# Editing a Nanobody Against a DUF2924 Domain-Containing Protein

The target is a DUF2924 domain-containing protein from Alphaproteobacteria, and the binder is a nanobody. Residues are numbered sequentially along each chain.

Target sequence: MRADRDRPITGTRLLREWQGVEQVVTVTADGFEWQGRPYKSLSAIARAITGTRWNGWVFFGLRNHRGRT

Starting binder sequence: QVQLQESGGGLVQPGGSLRLSCAASGSISEFGSLGWYRQAPGKQRELVAAIDNGGYTLYADSVKGRFTISRDNAKNTVYLQMNSLKPEDTAVYYCTAGDKDDDDVYWGQGTQVTVSS

Backbone model:
């Protein structure tokens, strides 16, 4: 079922502690920014942070998830 | 399409334990993340626990030390072991699977967990 969810609004800061280091992502008009660099998806950022293919929406714990069931 | 089916919910007394299971219709090794969210009445859905394909885990602060997420790729199943349950853990628990390449997430129908005496 598709949930009633919205992309986080521009300017929102997404936080996740990973291996003792707090990671911060800023939502931008065209995507996301991490460490001053633009990214098209949260999953690309999560991969850059962890070195594995985490799903970025799950990695950052976003509350209004898009679901397909 | 992947389908996710939760089981193991129920009524339990405070301090008790439950183990939730989530069976997937496809191979869970093809997802970047598996997890559990919960939603209590009148509240927003929140991430409870997540595990990646390599076995790294994340937990909400409220459940650390009490809940354990695990996966069994051979059975296409993800588990949530819930110990030391509190009334505040009462919620519908949803299994989730996140795509490894994009931000798409799939989730199941939910299973009710009620912690009450």
């Amino acid at each position: 079922m598709r949930a009633d969810r919205d992309r986080p609004i521009t300017g929102t800061r997404l936080l996740r502690e990973w291996q003792g280091v707090e990671q911060v992502v800023t939502v931008t008009a065209d995507g996301f920014e991490w460490q001053g660099r633009p990214y098209k998806s949260l999953s690309a950022i999560a991969r850059a942070i962890t070195g594995t293919r985490w799903n970025g929406w799950v990695f950052f714990g976003l509350r209004n998830h898009r679901g397909r069931t | 399409q992947v389908q996710l089916q939760e089981s193991g919910g129920g009524l339990v007394q405070p301090g008790g334990s439950l183990r939730l299971s989530c069976a997937a219709s496809g191979s869970i090794s093809e997802f970047g993340s598996l997890g559990w969210y919960r939603q209590a009445p009148g509240k927003q859905r929140e991430l409870v626990a997540a595990i990646d394909n390599g076995g790294y885990t994340l937990y909400a602060d409220s459940v650390k030390g009490r809940f354990t997420i695990s996966r069994d790729n051979a059975k296409n199943t993800v588990y949530l072991q819930m110990n030391s349950l509190k009334p505040e853990d009462t919620a519908v628990y949803y299994c989730t699977a996140g795509d490894k390449d994009d931000d798409d997430v799939y989730w199941g129908q939910g299973t009710q967990v009620t912690v009450s005496s």

Every structure and outcome below is computed, not measured, so real experiments could tell a different story about binding.

## 1. L58I

Problem: Position 58 sits in the binder's CDR2. L58 rests against the target's R16, W18, W54 and F59. What does L58I do to the binding?

Solution: It is predicted to leave binding about unchanged, so the starting design stays the incumbent. I58 touches the same four target residues. That fits the chemistry: leucine and isoleucine are equally greasy and nearly the same size, differing mainly in where they branch.

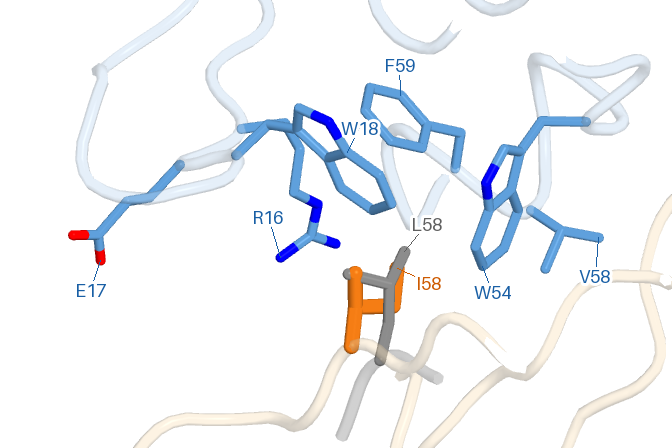
The L58I swap, with the old side chain in gray, the new one in orange, and target residues R16, W18, W54 and F59 among those in blue. Dashes in these pictures mark polar contacts in a single prediction; the text counts only contacts that most of the models share.

## 2. A50V + D102Q

Problem: A50, in CDR2, lies against the target's W54. D102, in CDR3, uses its backbone to hydrogen-bond with the target's S43 and N55. Is A50V + D102Q an upgrade over the incumbent?

Solution: No, the model calls it a downgrade, and the incumbent stays. Neither new residue settles into a reliable predicted position, so there are no new contacts to read. One swap adds bulk and the other removes a negative charge. Either could be responsible, and this mutant can't separate them.

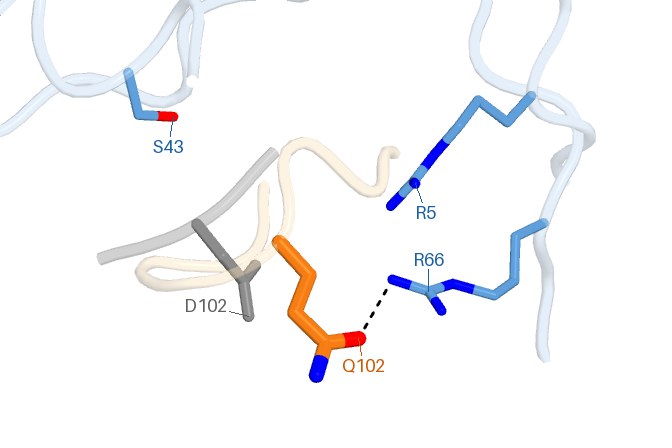
The D102Q swap, with target residues R5, S43 and R66.

## 3. D52N + D104A

Problem: D52, in CDR2, hydrogen-bonds to the target's T52 and W54 and lies against W54. D104, in CDR3, forms a salt bridge with the target's R68, and its backbone hydrogen-bonds to N55. What happens to binding if we go with D52N + D104A?

Solution: It improves, according to the prediction, and both swaps are carried forward. N52 stays against W54, and its side chain now hydrogen-bonds to the backbone of the target's R53. A104 keeps the backbone bond to N55 but gives up the salt bridge. Elsewhere, the binder's Y56 gains contact with T52, while S33 and A50 lose W54 and D103 loses S41. On paper more is lost than gained, so the contacts don't explain the improvement, and the credit belongs to the pair.

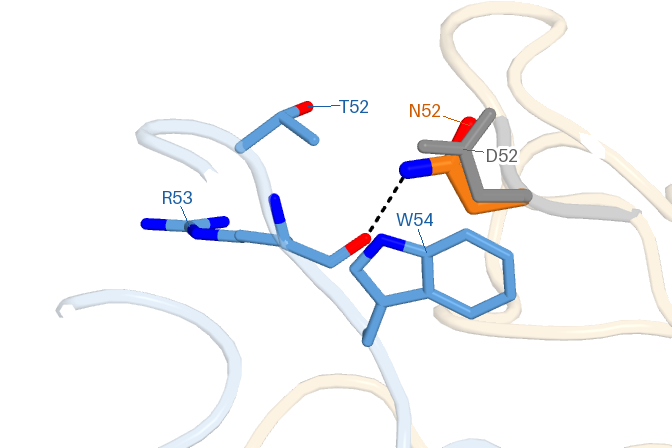
The D52N swap, with target residues T52, R53 and W54.

## 4. I51F + G98L

Problem: I51, in CDR2, is only just within reach of the target's W54. G98, at the start of CDR3, sits similarly close to N55. Would I51F + G98L make the binder better?

Solution: Probably not; it looks far worse in the model, and the incumbent stays. Neither F51 nor L98 can be placed with any confidence. Both swaps put a larger side chain where a smaller one sat, so crowding is a reasonable suspicion, though the blame can't be divided between them.

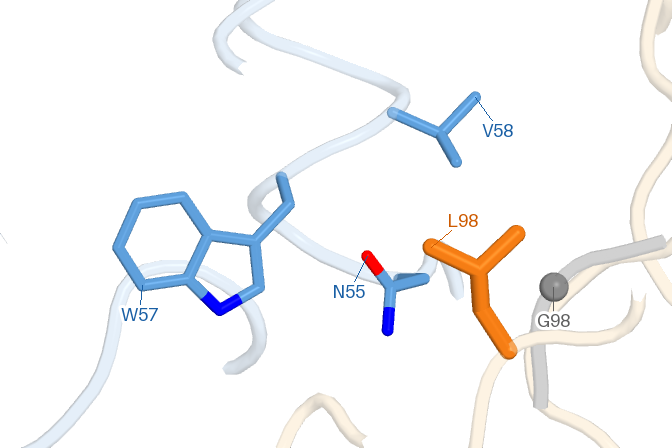
The G98L swap, with target residues N55, W57 and V58.

## 5. L58I, on the new incumbent

Problem: This is the swap from mutant 1, now made alongside N52 and A104. L58 still rests against the target's R16, W18, W54 and F59. Can we order L58I without worrying about losing binding?

Solution: Yes, binding is expected to improve, and I58 is carried forward. Its own contacts are again the same four residues. The visible change is in CDR3, where the binder's D102 now touches L42 and its side chain hydrogen-bonds to both the backbone and the side chain of S43. Those bonds may account for the gain, but how a swap at 58 would bring them about isn't clear. The same swap can evidently be neutral in one background and helpful in another.

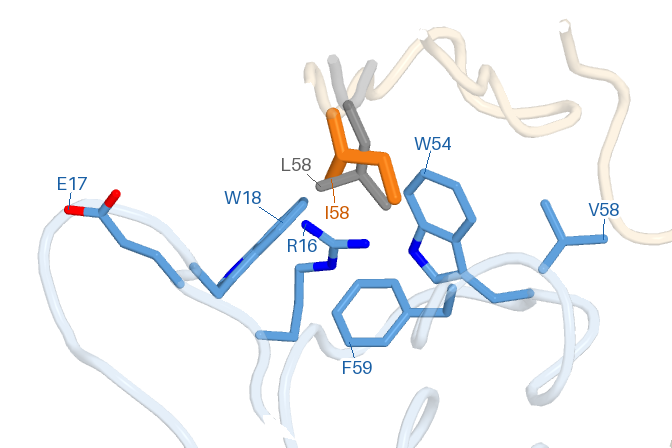
The L58I swap on the updated design, with target residues R16, W18, W54 and F59 among those drawn.

## 6. V105I

Problem: V105, in CDR3, lies against the target's V58 and H65. What does V105I do to the binding?

Solution: It is predicted to enhance binding, and I105 is carried forward. The new side chain keeps V58 and lets go of H65. Isoleucine is one carbon larger than valine and just as greasy, so the likeliest reason is a fuller hydrophobic contact with V58.

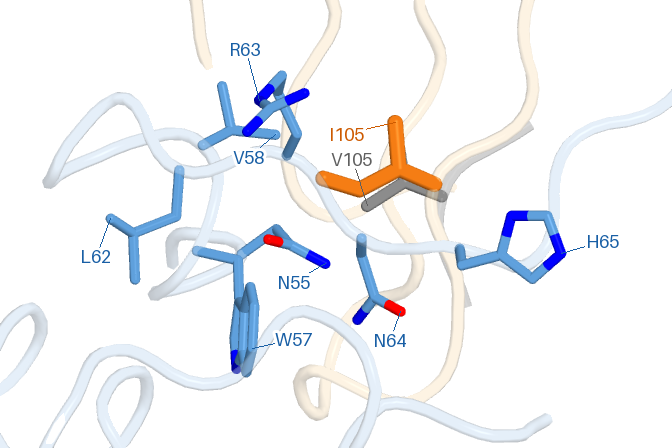
The V105I swap, with target residues W57, V58, N64 and H65 among those drawn.

## 7. I105P

Problem: I105 now lies against the target's V58. Is I105P an upgrade over the incumbent?

Solution: No, it is a large downgrade by prediction, and I105 stays. P105 moves to W57, and its backbone hydrogen-bonds to N64. The binder's D103 also gains a backbone bond to N55, but the framework residue Y37 loses its contact with L62. The new bonds don't make up the difference. Proline is rigid and offers less greasy surface than isoleucine, which probably costs the contact with V58.

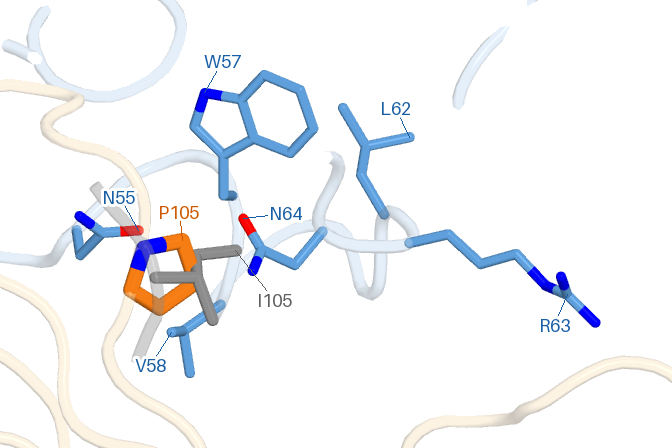
The I105P swap, with target residues W57, V58, L62 and N64 among those drawn.

## 8. D99Y

Problem: D99, in CDR3, meets the target through its backbone, which hydrogen-bonds to N55. Its side chain makes no listed contact. What happens to binding if we go with D99Y?

Solution: Binding is predicted to get weaker, and D99 stays. Y99 keeps the backbone bond to N55, and the binder's D103 and I105 both gain contact with W57. D102, however, loses its side-chain hydrogen bonds to S43 and to the backbones of L42 and S43, keeping only a new backbone bond to N55. A plausible reading is that the bulky ring disturbs the loop.

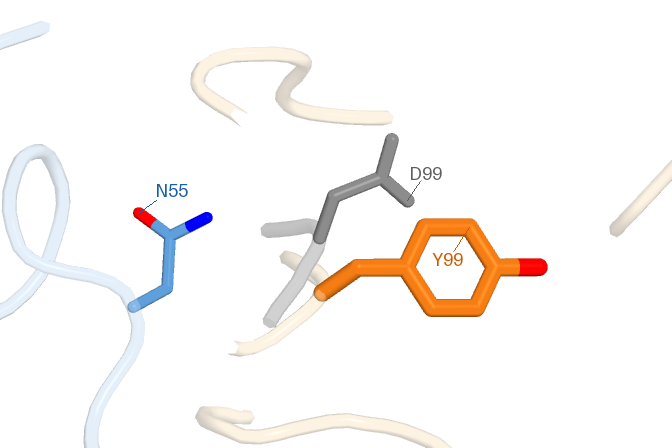
The D99Y swap, with target residue N55.

## 9. I105T

Problem: Position 105 again, where I105 lies against the target's V58. Would I105T make the binder better?

Solution: Probably not; the model has it far worse, and I105 stays. T105 touches H65 instead of V58, and the binder's W107 loses its contact with R63. Threonine is smaller than isoleucine and carries a polar hydroxyl, so it is likely a poor partner for greasy V58.

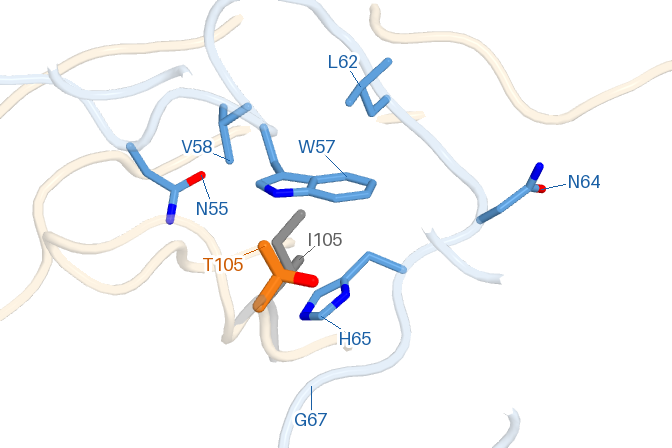
The I105T swap, with target residues W57, V58, N64 and H65 among those drawn.

## 10. S33H

Problem: S33, in CDR1, hydrogen-bonds through its side chain to the backbone of the target's N55 and sits against V58. Can we order S33H without worrying about losing binding?

Solution: No, binding likely drops, and by a wide margin in the prediction. S33 stays. The model can't place H33 reliably, so no replacement contacts can be named. Histidine is much larger than serine, and it probably doesn't fit where the small side chain did.

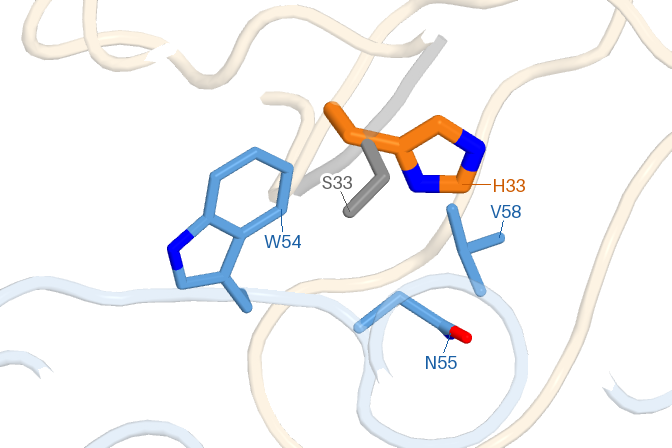
The S33H swap, with target residues W54, N55 and V58.

## 11. G98P + I105Y

Problem: G98 sits just within reach of the target's N55 and V58, while I105 lies against V58. What does G98P + I105Y do to the binding?

Solution: It is predicted to impair binding badly, and the incumbent stays. Yet Y105 looks busy: it touches W57, V58, R63 and N64, and its side chain hydrogen-bonds to the backbone of L62. P98 rests against N55, N52 bonds to T52, and D102 forms a salt bridge with R53. On the other side, D99 loses its backbone bond to N55, K100 loses R53, and S33 trades V58 for W54. Rigid proline right beside D99 may have cost that backbone bond, but the two swaps can't be told apart.

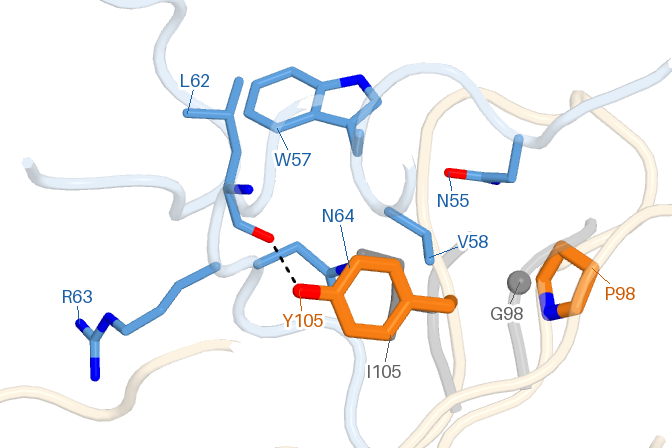
The I105Y and G98P swaps, with target residues N55, W57, V58, L62, R63 and N64.

## 12. D99G

Problem: D99 still bonds to the target's N55 through its backbone alone. Is D99G an upgrade over the incumbent?

Solution: Yes, it's a predicted upgrade, and G99 is carried forward. The backbone bond to N55 survives. The binder's D101 gains a backbone-to-backbone bond with the target's G56, D103 gains a backbone bond to N55, and Y56 reaches W54. In exchange, K100 loses R53, and D102 loses W57 and a bond to the backbone of G56. Glycine is small and flexible, which probably lets the loop settle more closely.

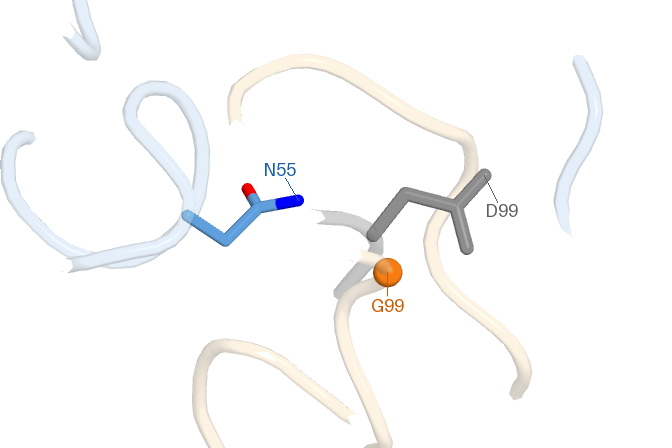
The D99G swap, with target residue N55.

## 13. I58D

Problem: I58 rests against the target's R16, W18, W54 and F59. R16 is positively charged, so a negative partner is conceivable. What happens to binding if we go with I58D?

Solution: Binding gets much weaker in the prediction, and I58 stays. D58 does form a salt bridge with R16, but it gives up the three aromatic residues, and the whole binder shifts. Y37 now bonds to the backbone of V58 instead of L62, L47 loses G61, and R45 ends up near the like-charged R63. One salt bridge probably can't repay putting a charge among greasy aromatics.

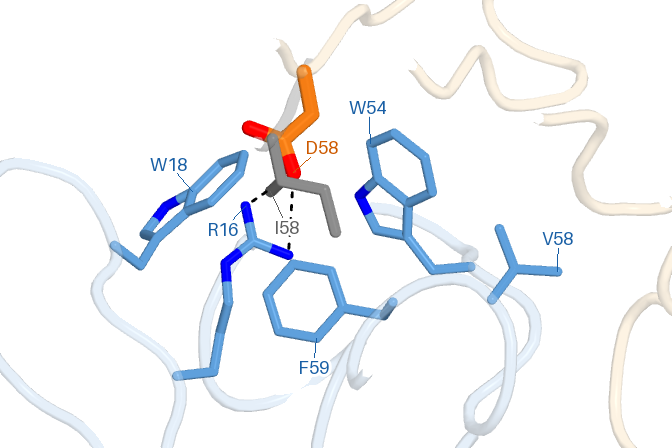
The I58D swap, with target residues R16, W18, W54, V58 and F59.

## 14. D102W + I105V

Problem: D102 hydrogen-bonds through its side chain to both the backbone and the side chain of the target's S43. I105 lies against V58 and N64. Would D102W + I105V make the binder better?

Solution: Probably not; it looks far worse by prediction, and the incumbent stays. W102 keeps only a backbone bond to N55, and V105 is left with marginal contacts. The binder's D101 loses its backbone bonds to N55 and G56, and Y56 loses W54. Tryptophan can't replace aspartate's charged bonding to S43, which may matter most, but the smaller V105 could contribute too.

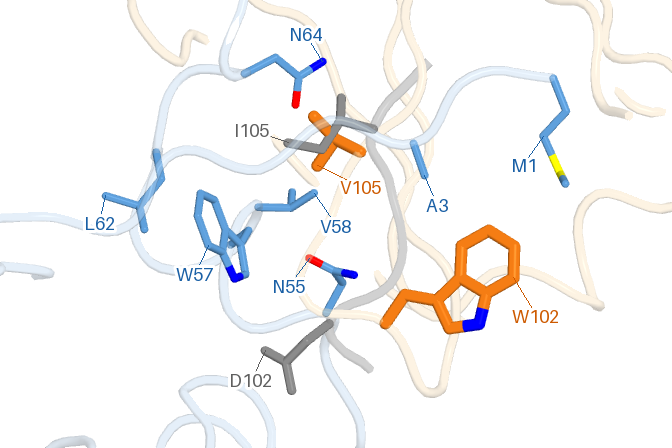
The I105V and D102W swaps, with target residues N55, W57, V58 and N64 among those drawn.

## 15. G54A

Problem: G54, in CDR2, has no steady contact with the target. Can we order G54A without worrying about losing binding?

Solution: Yes, binding should hold about steady in the model, though with no gain to justify a change, so G54 stays. A54 now touches the target's T52. The swap adds a single methyl group, probably too little to matter either way.

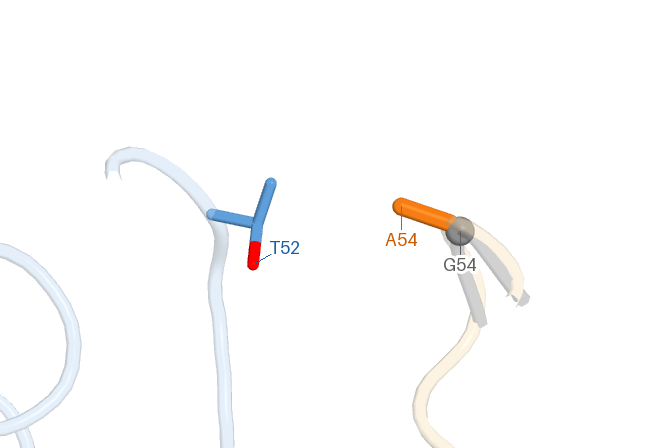
The G54A swap, with target residue T52.

## 16. S33G + I51L

Problem: S33 hydrogen-bonds to the backbone of the target's N55 and lies against N55 and V58. I51 is only marginally near W54. What does S33G + I51L do to the binding?

Solution: It is predicted to impair binding severely, and the incumbent stays. G33 keeps only faint contact with N55 and V58, and L51 is no closer to W54 than before. G32 picks up a backbone-to-backbone bond with N55, but Y37 loses both its bond to the backbone of L62 and its contact there. Glycine has no side chain to replace serine's hydroxyl, a likely part of the loss, though I51L can't be cleared.

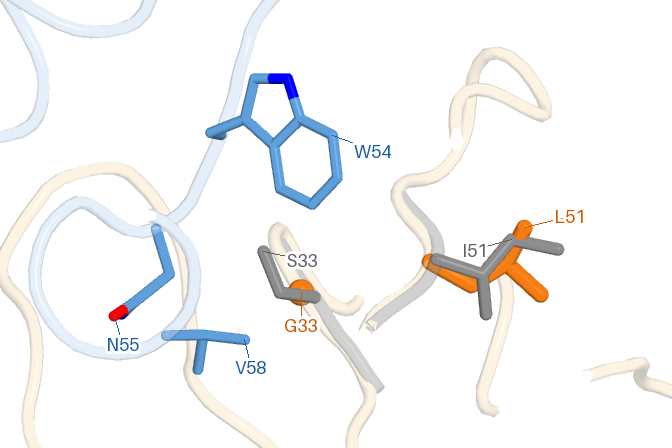
The S33G and I51L swaps, with target residues W54, N55 and V58.

## 17. K100I + D103N

Problem: Both positions are in CDR3. K100 is marginally near the target's N55, while D103 bonds to N55 through its backbone. Is K100I + D103N an upgrade over the incumbent?

Solution: No, it's a predicted downgrade, and the incumbent stays. I100 has no steady contact, and N103 keeps the same backbone bond. The binder's D102 gains a backbone bond to S43 and touches W57, but D101 loses its backbone bond with G56. That loss may be part of the reason, and the two swaps remain entangled.

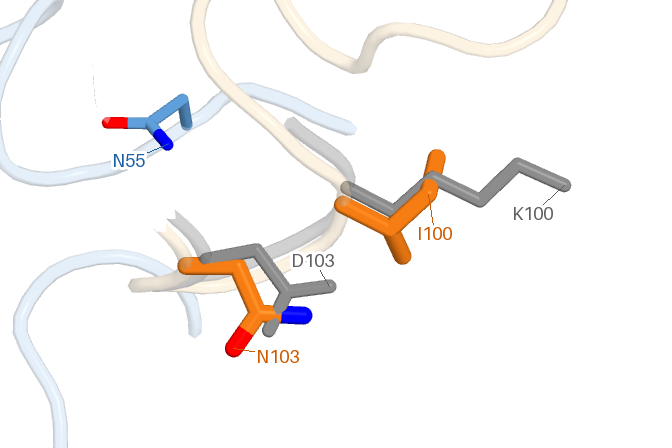
The D103N and K100I swaps, with target residue N55.

## 18. Y59F + A104S

Problem: Y59, in CDR2, is marginally near the target's R16. A104, in CDR3, is similarly near N55, N64 and R66. What happens to binding if we go with Y59F + A104S?

Solution: Binding gets weaker, the model suggests, and the incumbent stays. F59 sits much as Y59 did, and S104 gains a backbone bond to N55. D102 also bonds to N55 through its backbone, and D103 bonds to W57. Meanwhile S33 loses N55, Y56 loses W54, and D101 loses its backbone bond to N55. With gains and losses this mixed, the contacts don't settle the cause.

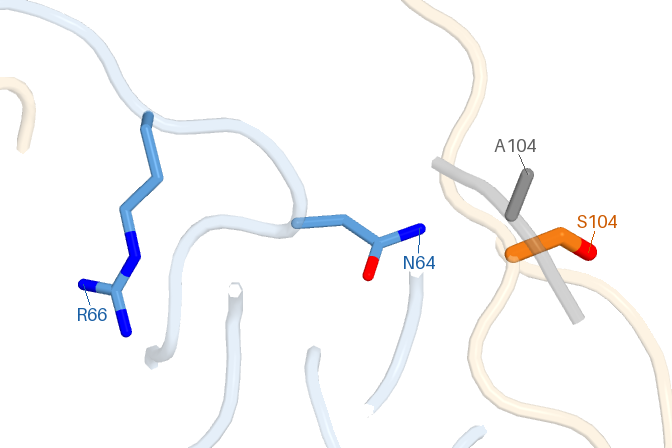
The A104S swap, with target residues N64 and R66.

## 19. F31Y

Problem: F31, in CDR1, has no steady contact with the target. Would F31Y make the binder better?

Solution: Probably not; the prediction is about unchanged, and F31 stays. Y31 makes no steady contact either. Adding a hydroxyl away from the interface gives it little to act on.

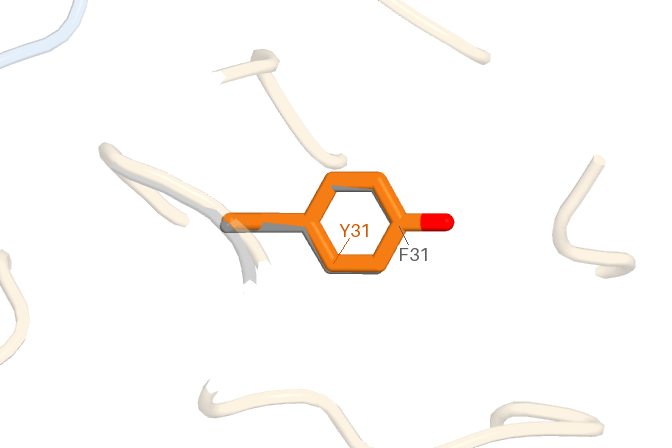
The F31Y swap, with no target residue close enough to be drawn.

## The best design

The overall best is the mutant from trial 12, carrying D52N + D104A + L58I + V105I + D99G. It is predicted to bind far better than the starting design.

Final binder sequence: QVQLQESGGGLVQPGGSLRLSCAASGSISEFGSLGWYRQAPGKQRELVAAINNGGYTIYADSVKGRFTISRDNAKNTVYLQMNSLKPEDTAVYYCTAGGKDDDAIYWGQGTQVTVSS

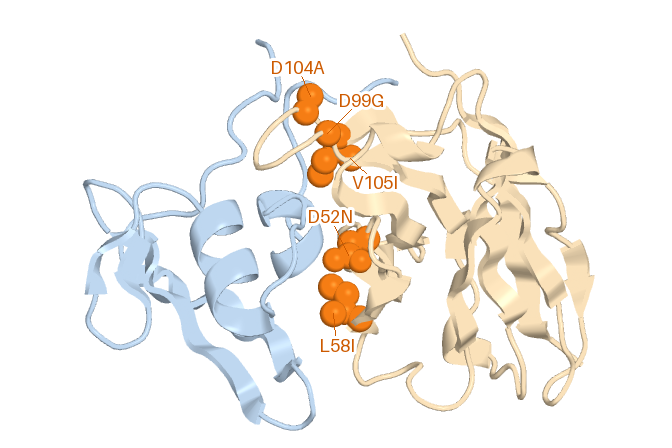
The whole final complex, with the target in pale blue, the binder in pale orange, and the side chains that differ from the start as orange spheres.

## What this target wants from a binder

The predictions favor a greasy side chain at position 58, where the target offers W18, W54 and F59 beside R16. Leucine and isoleucine both serve, while aspartate fails badly despite its salt bridge.

Position 105 faces V58 and favors isoleucine. Valine is weaker, and threonine and proline are much weaker. Tyrosine also does badly, though only tested alongside G98P.

Position 33 seems to want a small side chain that can hydrogen-bond to the backbone of N55. Serine does this; histidine fails, and glycine fails in a pair.

In CDR3, position 99 works through its backbone, and the model prefers glycine to aspartate and aspartate to tyrosine. Aspartate at 102 bonds to S43 in the best design, and both mutants that replace it lose out, though each carries a second swap. Glycine at 98 is also best left alone, with the same caveat.

N52 and A104 are favored as a pair, so their separate worth is unknown. Positions 31 and 54 tolerate the small changes tried and offer little leverage.

The things to avoid are charge among the aromatics, bulk or rigidity in the tight parts of CDR3, and counting contacts as if they were affinity: several mutants gain bonds and are still predicted to bind worse.